# Nanobody variants against archaeal translation initiation factor 2 subunit beta

A loop tryptophan, flanked by helices, is the landmark of this site on the target, archaeal translation initiation factor 2 subunit beta. The binder is a 116-residue nanobody. All structures and outcomes here are computed predictions, not laboratory measurements.

Target sequence: MDDSRYEMLLQRLYSKIPARSEKGAFRLEIPQPDVVWSGNRTILRNFDDYPKILRRDPEKLLLFLAKEIGTSANIVNEKAFFVGKWESTIFHSLLQKYIKEYVVCPVCNSPDTRVEKVKRLVFLTCEACGARSPIKGKFV

Starting nanobody: QLQLVESGGGLVQAGGSLRLSCTASGSYTIMGWFRQGPGKEREFVAYIFIRNGTPYYADSVKGRFTISRDNAKNTLYLQMNSLKSEDTAVYYCAAMSPGDPEGKVWGKGTRVTVSS

This is the structural model for those sequences.
């Protein structure tokens, strides 16, 4: 089978596949942020779930959240503490942004990816399609 | 002291457009719009993050509403297009900062009525 005929068959298969979701393949379900306030601080009690689900460095994810909000934050006992009173909708929105920008494969849109750091370069490696894509490493 | 003043509300027919404005002073890291319809609780409409101008929207308004900010005038906008009767509400501007003991500062609200 020559390469161009094979590509045409793949394109026909792709176009005929119904737009049904594979469980977890192109949509990542994340837990609702579990937020409480204590004084002038916000505690994201289920913070640890997110770096675990996303296979990302918890301190880098925390840095992203804190920078986007414009506040200071730290991790204590797998919970994240933020200065100020922030609602769960803010965390949900930012987590979705993080997933889109730092987790989703730009080739196949699968969220099943990992970060590889080689010297000063950072790559997003997709477990679904095998693509390696360079990314900025500030938050990974 | 941080003060928020909304304007631009009014009566509009379904399918029409309105632009709300909110003038603010002071320091904050997120601004947003909330609304409270008749007999309903106050709900999130949109946020904008001051650091990079990134907007976020409630699902019910995505594609119809646009939040923006003029940094020079310290003014928040909400462009509302394709208005529906379900959009009838008092719209509140909000500003958020890490130093605010109440978490959010609210404006007085501006009334939007969408007639069928």
């Amino acid at each position: 089978m020559d390469d161009s005929r094979y590509e045409m068959l793949l394109q026909r298969l792709y176009s005929k596949i119904p737009a049904r979701s594979e469980k977890g393949a192109f949509r990542l379900e994340i837990p609702q942020p579990d937020v409480v306030w204590s004084g002038n601080r916000t505690i994201l009690r289920n913070f640890d779930d997110y770096p675990k689900i996303l296979r990302r460095d918890p301190e880098k994810l925390l840095l992203f959240l804190a920078k986007e909000i414009g506040t200071s934050a730290n991790i204590v006992n797998e919970k994240a503490f933020f200065v100020g009173k922030w609602e769960s909708t803010i965390f949900h929105s930012l987590l979705q942004k993080y997933i889109k920008e730092y987790v989703v494969c730009p080739v196949c849109n699968s969220p099943d990816t990992r970060v590889e750091k080689v010297k000063r370069l950072v790559f997003l490696t997709c477990e679904a399609c095998g693509a390696r894509s360079p990314i900025k490493g500030k938050f990974v | 002291q941080l003060q928020l003043v909304e304007s631009g509300g009014g009566l509009v027919q379904a399918g029409g457009s309105l632009r709300l404005s909110c003038t603010a002073s002071g320091s904050y890291t997120i601004m947003g719009w909330f609304r409270q319809g008749p007999g309903k609780e106050r709900e999130f409409v949109a946020y904008i993050f001051i650091r990079n101008g990134t907007p976020y929207y409630a699902d019910s308004v995505k594609g119809r509403f646009t939040i923006s900010r003029d940094n020079a005038k310290n003014t928040l906008y909400l462009q509302m297009n394709s208005l529906k009767s379900e959009d009838t509400a008092v719209y509140y501007c909000a500003a958020m900062s890490p130093g605010d003991p109440e978490g959010k500062v609210w404006g007085k609200g501006t009334r939007v009525t969408v007639s069928s």

Residues are numbered sequentially along each chain, not by an antibody scheme, and the tryptophan is the target's Trp86. Each variant is built on and compared with the current lead, initially the starting nanobody.

## 1. P98A

Pro98, in the binder's CDR3 loop, rests against the target's Thr71, Val83 and Trp86, and its backbone hydrogen-bonds to Asn40. P98A is expected to lower affinity sharply. No reliable binding pose emerges. Alanine probably gives up both the packing of the proline ring and its restraint on the loop.

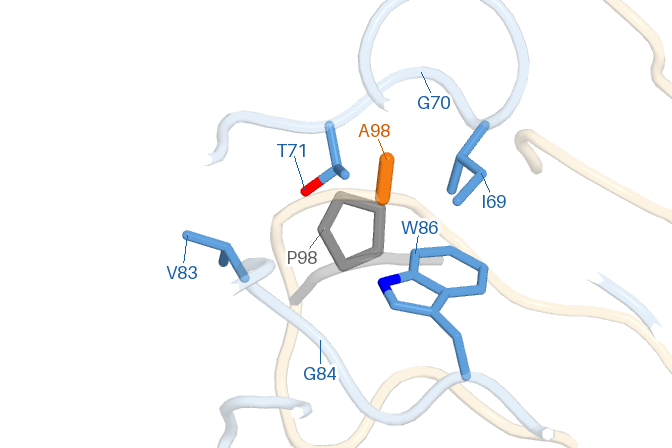
P98A overlaid on the earlier pose near target Thr71, Val83 and Trp86, with the old side chain gray, the new one orange and target residues blue. Each close-up shows one of several predicted models, with close polar atoms joined by dashes; only those that persist from model to model count as bonds in the text.

## 2. R51G

Arg51, in the binder's CDR2, forms a salt bridge with target Glu68 and lies against target Lys67, hydrogen-bonding to its backbone. Modelled with the target, the R51G variant seems a far weaker binder. Its placement is uncertain. Glycine removes the whole side chain and may loosen the loop, so the lost charge need not be the cause.

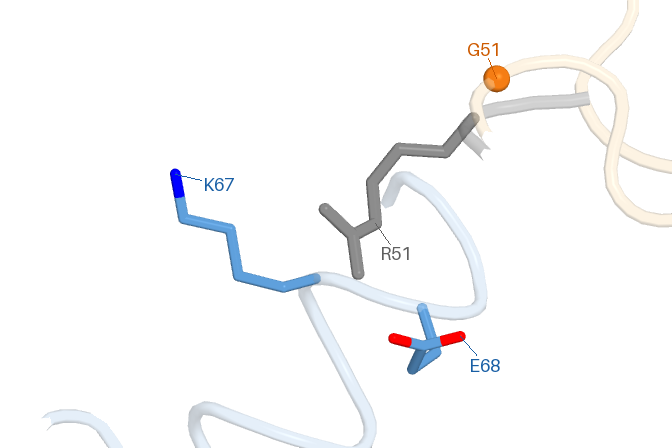
R51G overlaid on the earlier pose beside target Lys67 and Glu68.

## 3. Y47R

The binder's Tyr47, in the framework just before CDR2, leans on target Ile90. When Y47R is applied, predicted binding weakens greatly. The complex has no dependable arrangement, plausibly because a flexible, charged side chain covers isoleucine poorly compared with an aromatic ring.

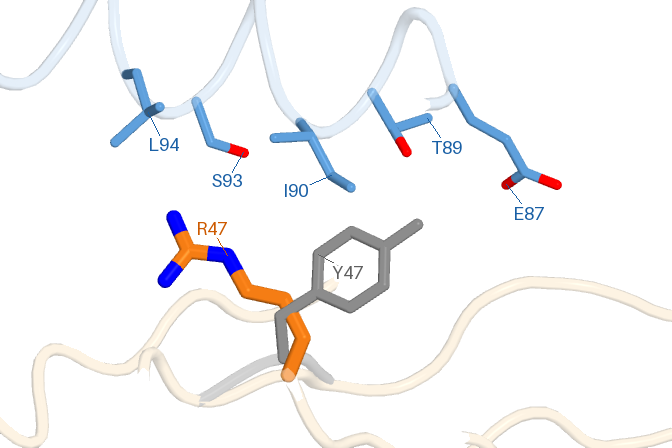
Y47R overlaid on the earlier pose near target Glu87, Thr89 and Ile90.

## 4. T29S

Thr29, in the binder's CDR1, hydrogen-bonds to the backbone of target Ile69 and sits against Gly70. The computed effect of T29S is a large reduction in binding. The variant cannot be placed with confidence. Serine keeps the hydroxyl, which suggests that threonine's methyl group matters for packing or for orienting the hydrogen bond.

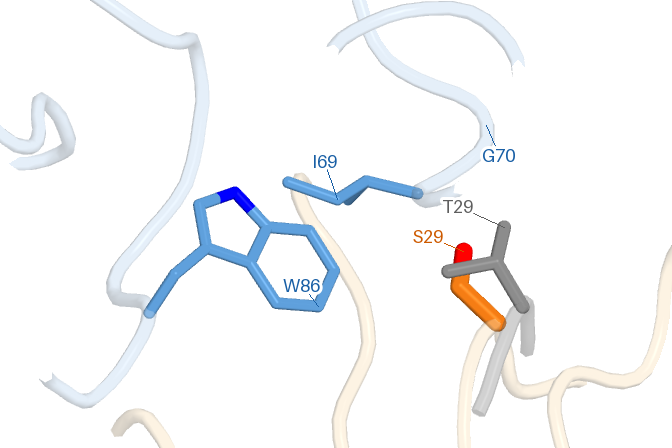
T29S with target Ile69, Gly70 and Trp86.

## 5. Y47V

Valine replaces the binder's Tyr47, whose side chain meets target Ile90. Introduced into the binder, Y47V gives a severely compromised predicted affinity. No convincing pose results. Valine is hydrophobic but probably too short to fill the ring's place. The starting nanobody remains the current lead.

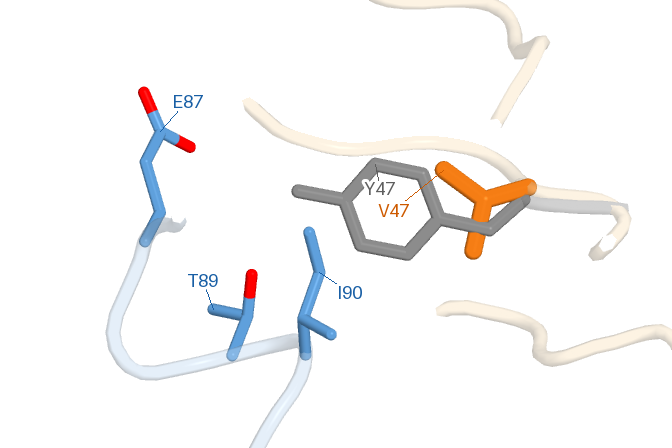
Y47V overlaid on the earlier pose near target Glu87, Thr89 and Ile90.

## 6. N52S

Asn52, in the binder's CDR2, hydrogen-bonds to Glu68 on a target helix. N52S is expected to raise affinity greatly, and the variant becomes the current lead.

Ser52 keeps the bond to Glu68. Meanwhile, binder Arg51 loses its salt bridge to Glu68 and its bond to the Lys67 backbone, and binder Phe49 leaves target Ile69. These losses do not explain the gain, though a smaller hydrogen-bonding residue may let the loop sit more comfortably.

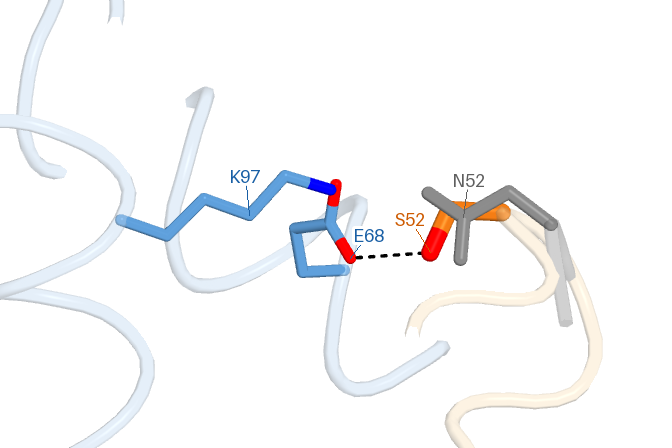
N52S with target Glu68 and Lys97.

## 7. S52L

Leucine takes the place of the binder's Ser52, the hydrogen-bond partner of target Glu68. In the modelled complex, the S52L variant appears to bind far more weakly. It finds no trustworthy pose. Leucine's side chain cannot donate a hydrogen bond, and it likely crowds the carboxylate with nonpolar bulk.

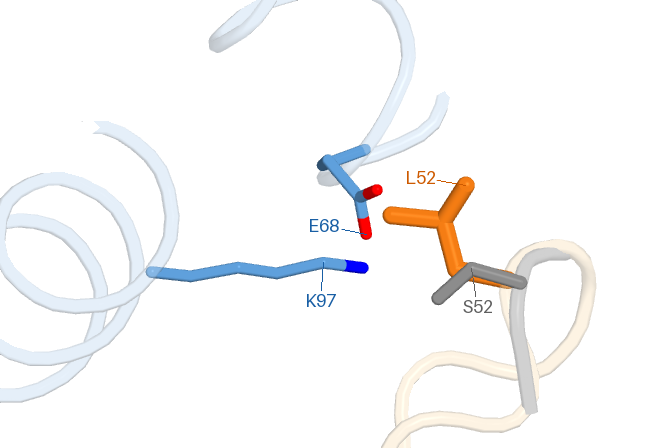
S52L overlaid on the earlier pose beside target Glu68 and Lys97.

## 8. S97L

Ser97, in the binder's CDR3, only grazes target Trp86. With S97L applied, binding is predicted to weaken sharply. The binder's position becomes unclear. So faint a contact hardly accounts for this, but leucine may displace the binder's Met96 and Pro98, which both press on the tryptophan.

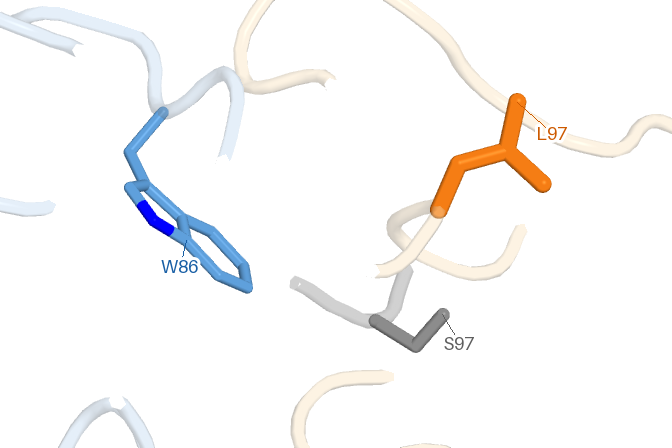
S97L overlaid on the earlier pose next to target Trp86.

## 9. T54Y

Thr54, in the binder's CDR2, touches target Lys97 and hydrogen-bonds to it. Relative to the current lead, T54Y improves predicted binding, and it is carried forward with N52S.

Tyr54 lies along the target's Ser93, Leu94 and Lys97 and hydrogen-bonds to the Ser93 backbone. Binder Tyr47 trades its bonds to Ser93 and the Thr89 backbone for bonds to the target's Glu87 and Thr89 side chains, while binder Arg51 settles against Lys67. Broader coverage of the helix by the ring is the likely benefit.

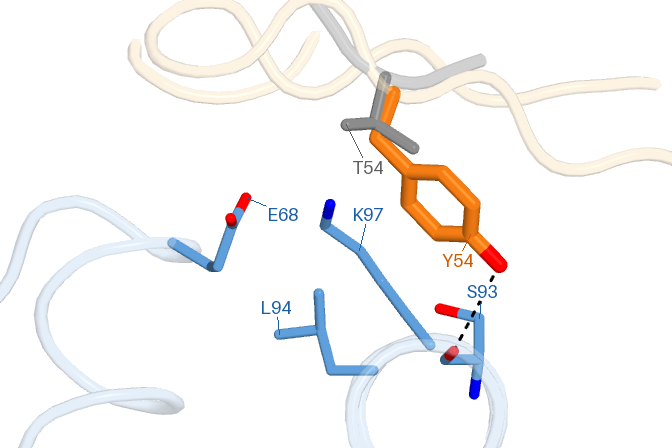
T54Y with target Glu68, Ser93, Leu94 and Lys97.

## 10. Y56Q

In the current lead, the binder's Tyr56 rests on target Ser93. Introducing Y56Q gives a lower predicted affinity. Gln56 still touches Ser93, but binder Tyr54 loses target Leu94, and binder Tyr47 switches from Glu87 and the Thr89 side chain back to Ser93 and the Thr89 backbone. The ring at position 56 may help hold the neighbouring tyrosines in place.

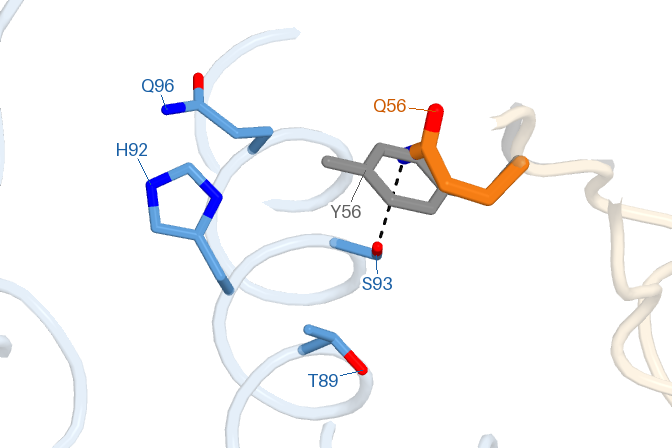
Y56Q with target Thr89, His92, Ser93 and Gln96.

## 11. P55T

The binder's Pro55 sits between Tyr54 and Tyr56 and makes no consistent contact with the target. P55T is expected to raise affinity, so the current lead becomes N52S+T54Y+P55T.

Thr55 has no lasting contact either. Binder Tyr47 gains packing against target Thr89 and loses its bond to Glu87, and binder Arg51 eases off Lys67. The benefit is presumably indirect, perhaps from a backbone freer to position the flanking rings.

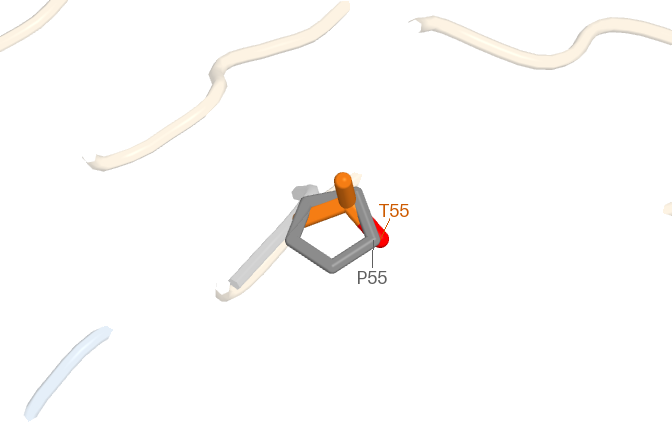
P55T, with no target residue near enough to be drawn.

## 12. R51Y

The binder's Arg51 now only brushes target Lys67 and Gly70. Modelled in the complex, the R51Y variant seems about equal as a binder, and the change is not carried forward. Tyr51 lies against Gly70. Arginine's charge looks dispensable in this background, consistent with glycine having harmed the starting design through flexibility or lost bulk.

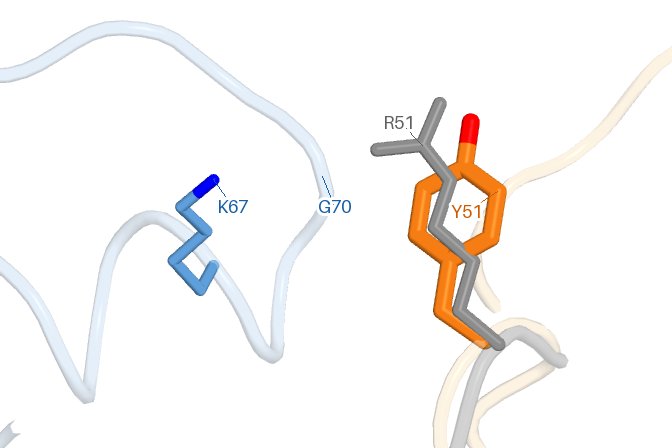
R51Y near target Lys67 and Gly70, with the previous binder overlaid on the new pose.

## 13. Y47W

In the current lead, binder Tyr47 hydrogen-bonds to target Thr89 and fits against both Thr89 and Ile90. When Y47W is applied, predicted binding weakens. Trp47 retains a bond to Thr89 and contact with Ile90 but loses the packing against Thr89, while binder Met96 reaches Ile90. An aromatic ring seems to preserve the pose where arginine and valine do not, with tyrosine's shape the better fit.

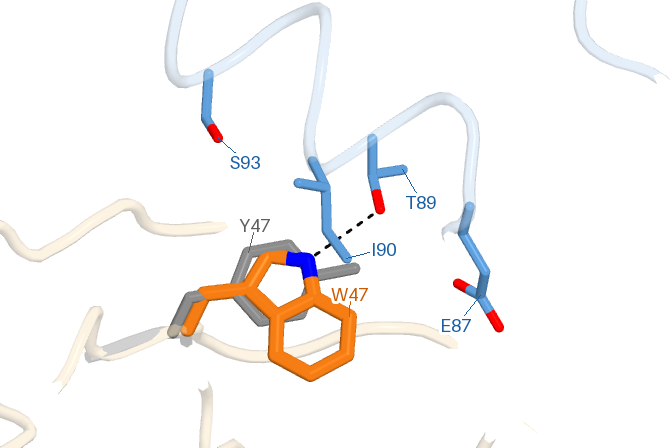
Y47W with target Glu87, Thr89, Ile90 and Ser93.

## 14. F49H

Phe49, at the start of the binder's CDR2, covers target Ile90 and Leu94. The predicted effect of F49H is a steep drop in binding. No well-defined complex emerges. Histidine is smaller and more polar, and burying it against these aliphatic side chains probably leaves its nitrogens without partners.

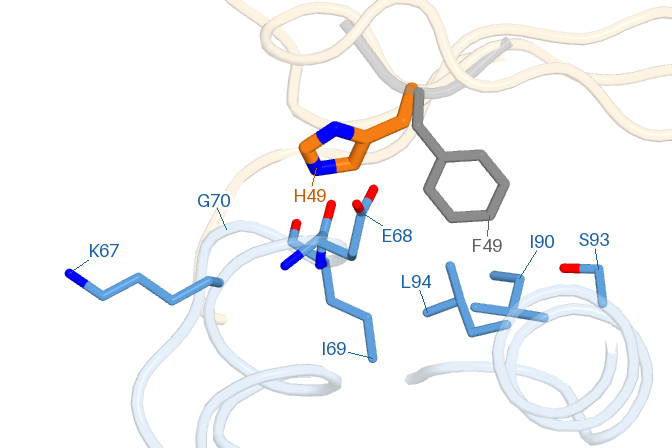
F49H overlaid on the earlier pose near target Glu68, Ile69, Ile90 and Leu94.

## 15. I30V

Ile30, in the binder's CDR1, nestles among target Ile69, Trp86 and Ile90. Introduced into the binder, I30V leaves predicted affinity roughly conserved, and the current lead keeps isoleucine. Val30 holds on to Trp86 but no longer reaches Ile69 or Ile90, suggesting that a branched hydrophobic contact with the tryptophan is enough here.

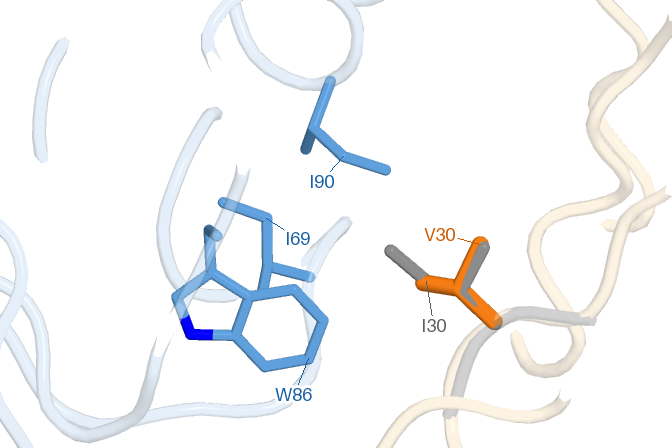
I30V with target Ile69, Trp86 and Ile90.

## The best design and what the target wants

The best design is N52S+T54Y+P55T. It is predicted to bind far better than the starting nanobody, and its interface is modelled with confidence.

Final sequence: QLQLVESGGGLVQAGGSLRLSCTASGSYTIMGWFRQGPGKEREFVAYIFIRSGYTYYADSVKGRFTISRDNAKNTLYLQMNSLKSEDTAVYYCAAMSPGDPEGKVWGKGTRVTVSS

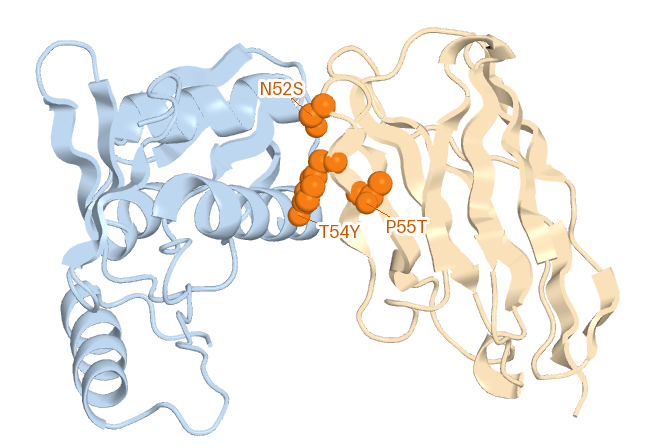
The whole final complex, with the target pale blue, the binder pale orange and the side chains changed by N52S+T54Y+P55T as orange spheres.

The predictions favor hydrophobic cover over the target's Trp86, Ile90 and Leu94. In the binder, this means proline at 98, isoleucine or valine at 30, phenylalanine at 49 and tyrosine at 47, which also hydrogen-bonds to target Thr89. Tyrosines at binder positions 54 and 56 extend the cover along the helix around target Ser93, and they fare better with threonine than proline between them.

For polar contacts, the predictions favor binder Thr29 against the target's Ile69 backbone and a small donor, Ser52, against target Glu68. Binder Met96, Pro101 and Lys104 meet target Trp86, Lys85 and Glu87 respectively, but no variant tests their importance. Binder position 51 accepts arginine or tyrosine in the best design.

The changes to avoid, on these predictions, are leucine in place of the serines at 52 and 97, glycine at 51, trimming Thr29 or Pro98, and replacing the rings at 47, 49 and 56 with smaller or more polar side chains. Enlarging the ring at 47 to tryptophan is also disfavored.